# Antibody substitutions against a Streptomyces STAS domain protein

The target, a STAS domain protein from Streptomyces: MNADRYDYLDLVTTVDGSGVARIRLGGELDWETADDLTAAARSCLTADPPPRRLRLDCAGLTLCDSLGLAALLMIHRKAGETGTPLHLDNRPPLLDRLLELTGTAYLFATAEEAGGRMAAAEQAAATRPAPPPPPSS

The starting antibody Fv, numbered sequentially along its heavy (HC) and light (LC) chains: VH: QVQLVQSGAEVKKPGASVKVSCKASGYTFTVFFMNWMRQAPGQGLEWMGWILPMFGITKYADKFQGRVTFTLDTSISTAYMELSRLRSDDTAVYYCARLVVDRFALDYWGQGTLVTVSS VL: DVVMTQSPLSLPVTLGQPASISCRSSQSLFDPFLPTYLHWYLQKPGQSPQLLIYKVSNRYSGVPDRFSGSGSGTDFTLKISRVEAEDVGVYYCMQADEIPLTFGQGTKLEIK

Co-folded model of the target and the binder:
């Protein structure tokens, strides 16, 4: 049953040889599916060994509502608590627009967008390829 | 049963500051934007700004930038609005209201706090 | 800033008759990826505003079906099919398409 008929959030989790965890999102992130994403991300962030970074591939995301946004924000906070860099890759325009409207885009910014924070280039030696810290408001 | 309960009416002199509280109950305080509006006597509603409690992210309307500050005490699910350098035209009822992101609407409002600034 | 303009500002209505309130925005509220965030609020005498219609046409929980909203782009309308005594108050439209959030001037509905 589950998400099938109505479903809909398809989540595919992988971890590569360099310790990068990826969750590919396909479908709608809303009140019915937000807990699925949160659970998948928590599982990645608490793995043994823990990942060096977590990437959410958002290319297939077709909708994000209030609880969907809350899930992304909670994942951002949890990743910060565990010291795990979080990236939202391939954000579709709907998600970019929502993050801009709510003023939360800077929490998920790329390194270029967050230039000021990453001016401490020393952090790059911590093996962070182009991570997206949030832009300042 | 969502509730927003605000602090009581205040009378202030020009140049003073006022701090209005808004205590939330019945929902997860940290994940909804808390908004502040005001309404001068006999006038319409004016948005002053918002704060997202989870991260303390604030946005202030330009008119109030530099005079208003939003703060929180998340341990008691309470938001605060402080307005400084008060003028007589700051006399108004001040409201807090919760914003629901998927509707982007203010669905629950506090009862309002009358702030009177008299010279 | 997006200016929201309501008409009429004063609306005397006979009980049981229809009422219509117009709201116009200074720029289109259309977004290709997000809903139109145009909302209606009612402030009854001595009370806080209460949400009536959200996203142009959706009735909030507990709002009677005699209330309806419509419109797109820059022009929006709130209709009451049969005004009742409890409908007295000031009606506000609000846009949340961009910051700052802005309200119309209000329409005072009263029974004549």
């Amino acid at each position: 049953m589950n998400a099938d008929r109505y479903d809909y959030l398809d989540l595919v989790t992988t971890v590569d040889g360099s310790g990068v965890a990826r969750i590919r999102l396909g479908g709608e992130l809303d009140w019915e599916t937000a807990d699925d994403l949160t659970a998948a991300a928590r599982s990645c962030l608490t793995a043994d060994p823990p990942p060096r970074r977590l990437r959410l591939d958002c290319a297939g995301l077709t909708l994000c509502d209030s609880l969907g946004l809350a899930a992304l924000l909670m994942i951002h906070r949890k990743a910060g608590e565990t010291g795990t860099p979080l990236h939202l890759d391939n954000r579709p325009p709907l998600l970019d627009r929502l993050l801009e409207l709510t003023g939360t885009a800077y929490l998920f910014a790329t390194a270029e967008e967050a230039g000021g924070r990453m001016a401490a280039a020393e952090q790059a030696a911590a093996t962070r390829p182009a991570p997206p810290p949030p832009p300042s408001s | 049963q969502v509730q927003l309960v605000q602090s009581g009416a205040e009378v202030k002199k020009p140049g003073a500051s006022v701090k209005v509280s808004c205590k939330a109950s019945g929902y997860t305080f940290t994940v909804f934007f808390m908004n502040w509006m005001r309404q001068a006597p006999g006038q319409g509603l004016e948005w002053m700004g918002w704060i997202l409690p989870m991260f303390g992210i604030t946005k202030y309307a330009d008119k109030f930038q530099g005079r208003v500050t939003f703060t929180l005490d998340t341990s008691i699910s309470t938001a605060y609005m402080e307005l400084s350098r008060l003028r007589s035209d700051d006399t108004a009822v001040y409201y807090c209201a919760r914003l629901v992101v998927d509707r982007f609407a203010l669905d629950y409002w506090g009862q309002g706090t009358l702030v009177t600034v008299s010279s | 800033d997006v200016v929201m303009t309501q008409s009429p500002l004063s609306l005397p209505v006979t009980l049981g008759q229809p009422a219509s309130i117009s709201c116009r925005s200074s720029q289109s509220l259309f977004d290709p990826f997000l809903p139109t965030y145009l909302h209606w609020y009612l402030q009854k005498p001595g009370q806080s505003p209460q949400l009536l219609i959200y996203k142009v046409s959706n009735r909030y929980s507990g709002v009677p079906d005699r209330f309806s909203g419509s419109g797109s782009g820059t022009d929006f309308t709130l209709k009451i099919s049969r005004v009742e005594a409890e409908d007295v108050g000031v009606y506000y439209c609000m846009q949340a398409d961009e910051i700052p959030l802005t309200f119309g001037q209000g329409t005072k509905l009263e029974i004549k």

All structures and outcomes here are computed rather than measured, so real binding may differ.

## 1. HC Phe55Val and HC Val101His

HC Phe55 lies against target Leu73, His76, Arg77 and Leu107, and HC Val101 against target Ser66. What, briefly, do these substitutions mean for binding?

Result: A steep predicted decline. The mutant cannot be placed reliably on the target. Shrinking one nonpolar side chain while making another bulky and polar may spoil the fit.

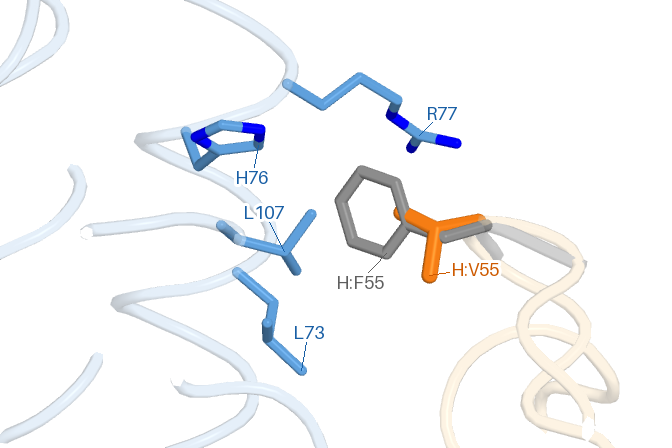
HC Phe55Val overlaid near target Leu73, His76, Arg77 and Leu107, with the old side chain gray, the new orange and target residues blue. The close-ups each come from a single predicted structure, whose polar contacts are dashed; the description keeps to bonds found in a majority of the models.

## 2. HC Asp102Arg and LC Phe33Tyr

HC Asp102 touches target Asp65, while LC Phe33 covers target Pro93 and Leu94. Could this pair weaken the interaction?

Result: Yes, it is expected to. No dependable structure emerges, so the cost could come from arginine's length and opposite charge, tyrosine's hydroxyl, or both.

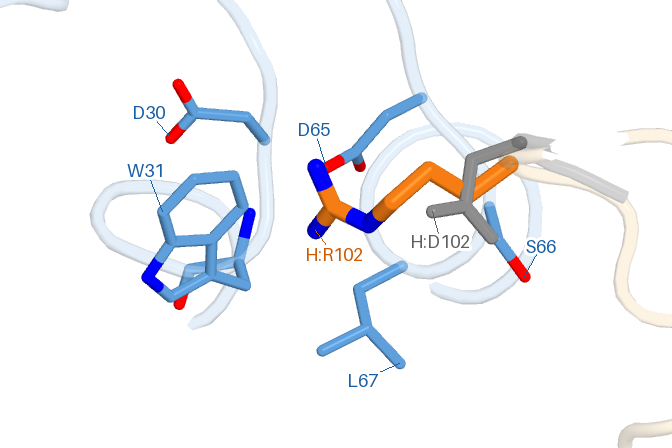
HC Asp102Arg overlaid near target Asp65, Ser66 and Leu67.

## 3. HC Val31Phe and HC Val101Ile

These valines meet target Ala70 and Ser66, respectively. Does enlarging them hurt binding?

Result: Yes, predicted binding suffers. The mutant's position is uncertain, but there may be little spare room against this target helix.

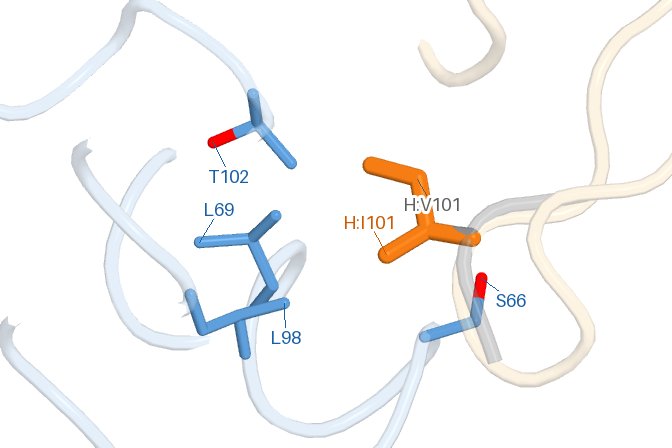
HC Val101Ile overlaid near target Ser66, Leu69, Leu98 and Thr102.

## 4. HC Phe55Glu and LC Phe33Leu

The HC ring rests on the target patch around Leu73 and Arg77, the LC ring on target Pro93 and Leu94. What is the predicted consequence?

Result: Improvement. This mutant becomes the incumbent, the design on which further substitutions are made. HC Glu55 still touches target Leu73 and forms a salt bridge with Arg77, while LC Leu33 retains target Pro93. The charge pairing may help, though neither substitution is tested alone.

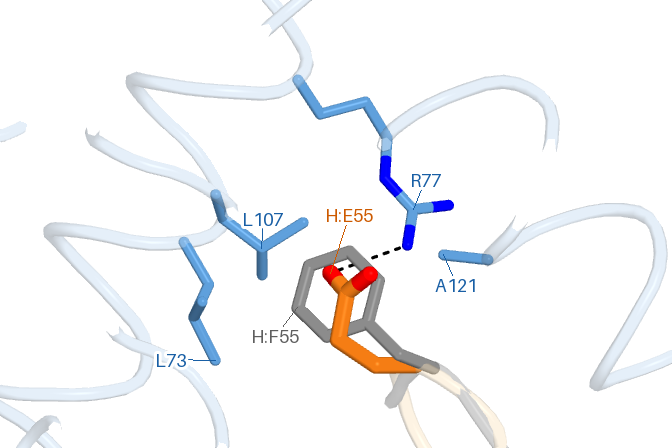
HC Phe55Glu overlaid near target Leu73, Arg77 and Leu107.

## 5. HC Val100Ile and HC Phe104Asn

In CDR-H3, HC Val100 grazes target Ser66, and HC Phe104 presses against target Leu98, Leu101 and Thr102. Could these changes loosen the complex?

Result: Yes, severely, according to the prediction, which finds no convincing arrangement. Small, polar asparagine is probably a poor partner for the leucines, although the isoleucine may contribute.

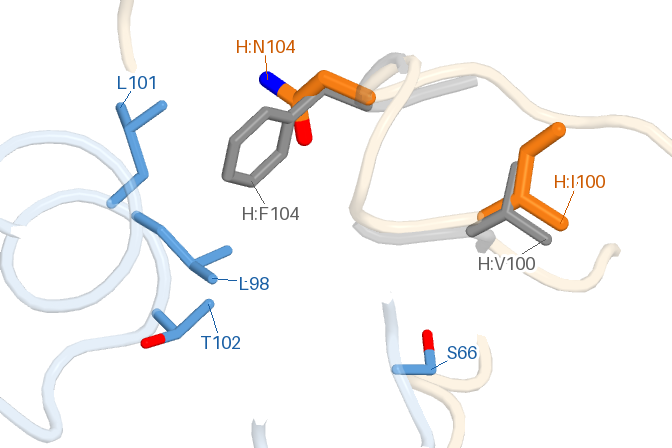
HC Phe104Asn and HC Val100Ile with target Ser66, Leu98, Leu101 and Thr102.

## 6. HC Phe32Tyr

HC Phe32, in CDR-H1, sits against target Ser66. Before this mutant goes on an order sheet, does it hurt binding?

Result: No, it is predicted to help, and it becomes the incumbent. Tyrosine keeps the same contact. Its hydroxyl may suit the polar surroundings, but the contacts do not explain the gain.

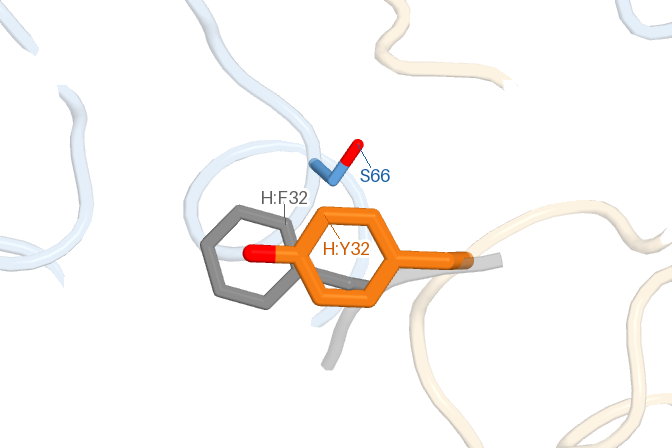
HC Phe32Tyr beside target Ser66.

## 7. HC Phe33Asn and HC Glu55Phe

HC Phe33 contacts target Thr102, while HC Glu55 touches target Leu73 and pairs with Arg77. How would you sum up the effect?

Result: A large predicted decline, with no trustworthy placement. Giving up an aromatic contact and a salt bridge together plausibly explains it, though their shares are unknown.

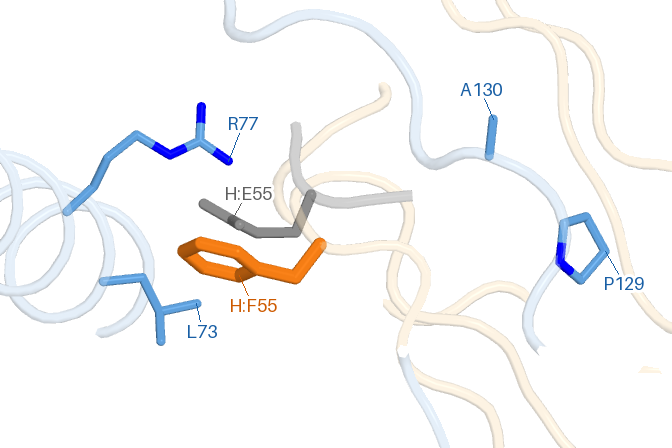
HC Glu55Phe with target Leu73 and Arg77.

## 8. HC Phe104Tyr

HC Phe104 nestles against target Leu98, Leu101 and Thr102. Could adding a hydroxyl weaken the interaction?

Result: Yes, modelled binding falls sharply, and the complex is no longer well defined. This substitution alone is responsible, perhaps because the hydroxyl crowds the leucines or is buried without a hydrogen-bond partner.

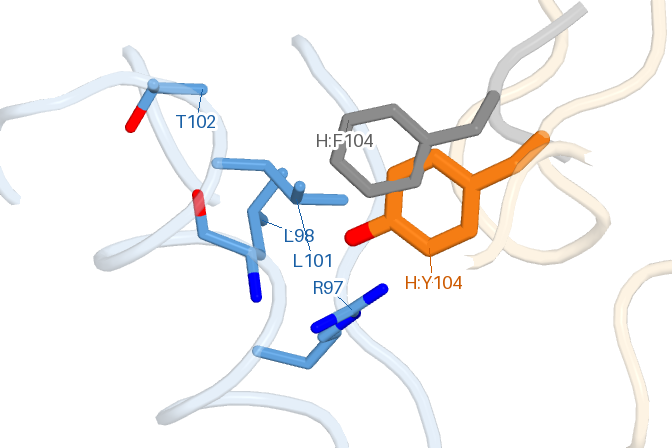
HC Phe104Tyr with target Arg97, Leu98, Leu101 and Thr102.

## 9. HC Leu52Asp and HC Met54Ser

In CDR-H2, HC Leu52 brushes target Leu73. HC Met54 lies on target Ala70 and Leu73 and shares a backbone hydrogen bond with Arg77. Does replacing both harm binding?

Result: Yes, predicted binding suffers badly. No reliable structure shows why, but short polar side chains would probably cover this nonpolar helix face poorly.

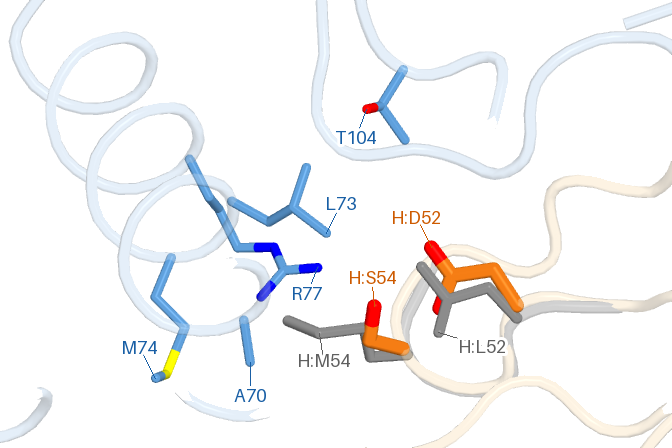
HC Met54Ser and HC Leu52Asp overlaid near target Ala70, Leu73, Met74 and Arg77.

## 10. HC Phe104Met and LC Glu98Gln

HC Phe104 meets target Leu98, Leu101 and Thr102, while LC Glu98 only skims target Arg97 and Leu101. Which word describes the expected change in binding?

Result: Improvement. Both substitutions join the incumbent. HC Met104 rests on target Leu101, which LC Tyr37 now also reaches, and LC Gln98 stays peripheral. Flexible, nonpolar methionine may let both chains settle around that leucine, though removing the LC charge could also matter.

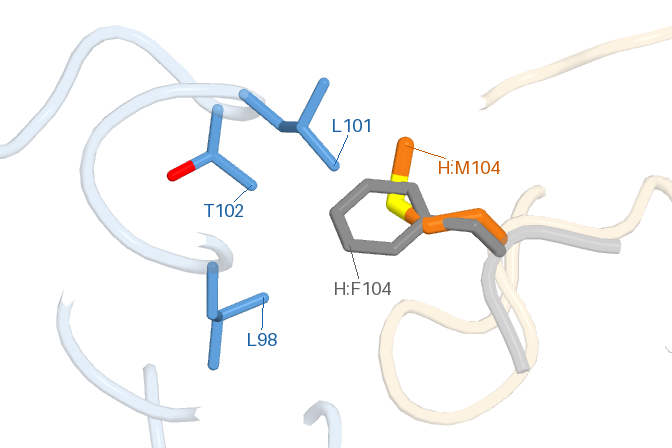
HC Phe104Met with target Leu98, Leu101 and Thr102.

## 11. HC Val100Gln and LC Tyr37Val

HC Val100 makes glancing contact with target Ser66, and LC Tyr37 leans on target Leu101. Might this mutant bind more weakly?

Result: Yes, that is the prediction. HC Gln100 remains marginal, LC Val37 has no consistent target contact, and LC Pro35 loses target Leu94. Valine is probably too short to stand in for the ring.

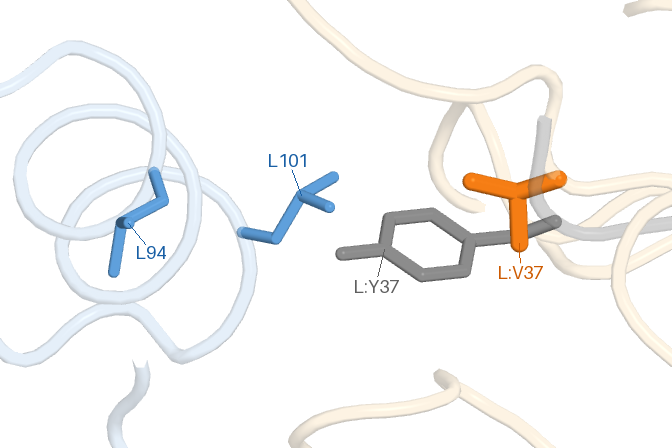
LC Tyr37Val with target Leu94 and Leu101.

## 12. HC Tyr32Arg and LC Pro35Tyr

HC Tyr32 adjoins target Ser66, and LC Pro35 touches target Leu94. Would ordering this pair cost any binding?

Result: Yes, a great deal in the prediction, which leaves the docking unresolved. Arginine may replace the ring poorly, and losing proline's rigidity could reshape CDR-L1.

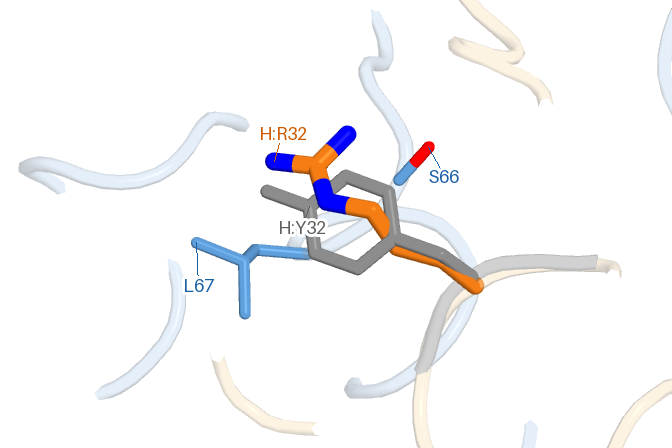
HC Tyr32Arg overlaid near target Ser66 and Leu67.

## 13. HC Tyr32Gln and HC Trp50His

HC Tyr32 contacts target Ser66, while HC Trp50 spans target Leu101 and Thr102. What is the short verdict?

Result: A major predicted decline. HC Gln32 hydrogen-bonds to target Ser66, but HC His50 keeps only target Thr102. HC Phe33, Met54 and Ile57 gain target Leu69, Met74 and Thr104, respectively, while LC Pro35 and Tyr37 lose target Leu94 and Leu101. The new contacts apparently cannot repay the loss of large rings and leucine packing.

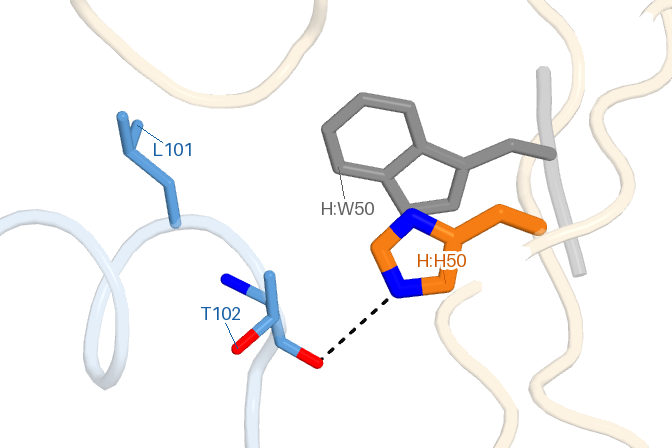
HC Trp50His with target Leu101 and Thr102.

## 14. HC Glu55Phe and HC Val101Ile

In the incumbent, HC Glu55 only grazes target Leu73 and Arg77. HC Val101 contacts target Asp65, Ser66 and Leu98, with a backbone hydrogen bond to Ser66. Could these substitutions weaken binding?

Result: Yes, the predicted loss is large. HC Phe55 settles on target Leu73 and Arg77, HC Ile101 adds target Leu69 to valine's contacts, and HC Met54 shifts from target Ala70 to Met74. These contacts do not explain the loss, although both substitutions also appear in earlier unfavorable pairs.

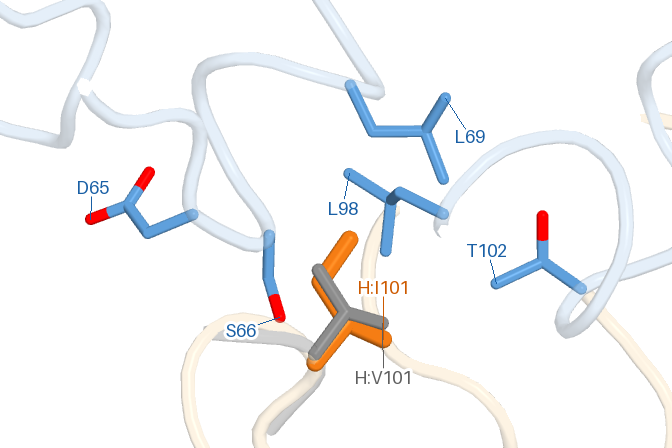
HC Val101Ile overlaid near target Asp65, Ser66, Leu69 and Leu98.

## What does this target want from a binder?

Mutant 10 is the best overall, predicted to bind far better than the start. It carries HC Phe32Tyr, Phe55Glu and Phe104Met, with LC Phe33Leu and Glu98Gln.

Its sequence: VH: QVQLVQSGAEVKKPGASVKVSCKASGYTFTVYFMNWMRQAPGQGLEWMGWILPMEGITKYADKFQGRVTFTLDTSISTAYMELSRLRSDDTAVYYCARLVVDRMALDYWGQGTLVTVSS VL: DVVMTQSPLSLPVTLGQPASISCRSSQSLFDPLLPTYLHWYLQKPGQSPQLLIYKVSNRYSGVPDRFSGSGSGTDFTLKISRVEAEDVGVYYCMQADQIPLTFGQGTKLEIK

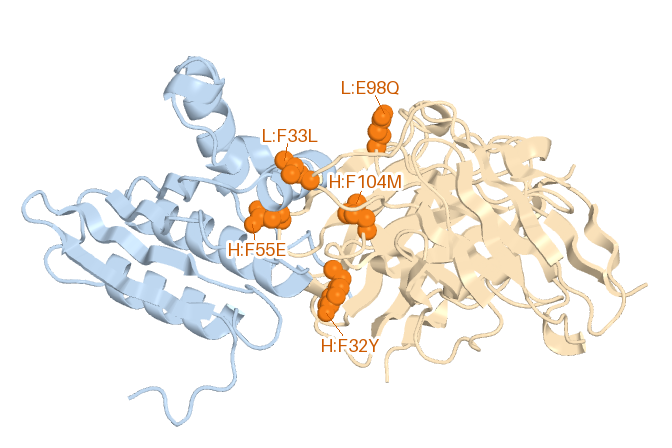
The final complex, with the target pale blue, the binder pale orange and side chains that differ from the start as orange spheres.

The predictions favor nonpolar and aromatic cover for the target's helices. HC Phe33, Trp50 and Met104, with LC Tyr37, cover target Leu101 and Thr102. LC Leu33, Leu34 and Pro35 cover target Pro93 and Leu94, while HC Val31 and Met54 meet the face around target Ala70.

Polar anchors complete the modelled interface: LC Asp97 forms a salt bridge with target Arg97, and HC Val101 has a backbone hydrogen bond with target Ser66. Beside that serine, tyrosine at HC 32 is the only gain traced to a single substitution. Glutamate at HC 55, near target Arg77, is favored only on paired evidence, and its salt bridge does not persist.

The clearest thing to avoid is tyrosine at HC 104. Paired mutants also argue against asparagine there, larger residues at HC 101, short polar ones at HC 52 and 54, and replacing the rings at HC 32, 33 and 50 or LC 35 and 37. Extra contacts alone do not ensure better predicted binding.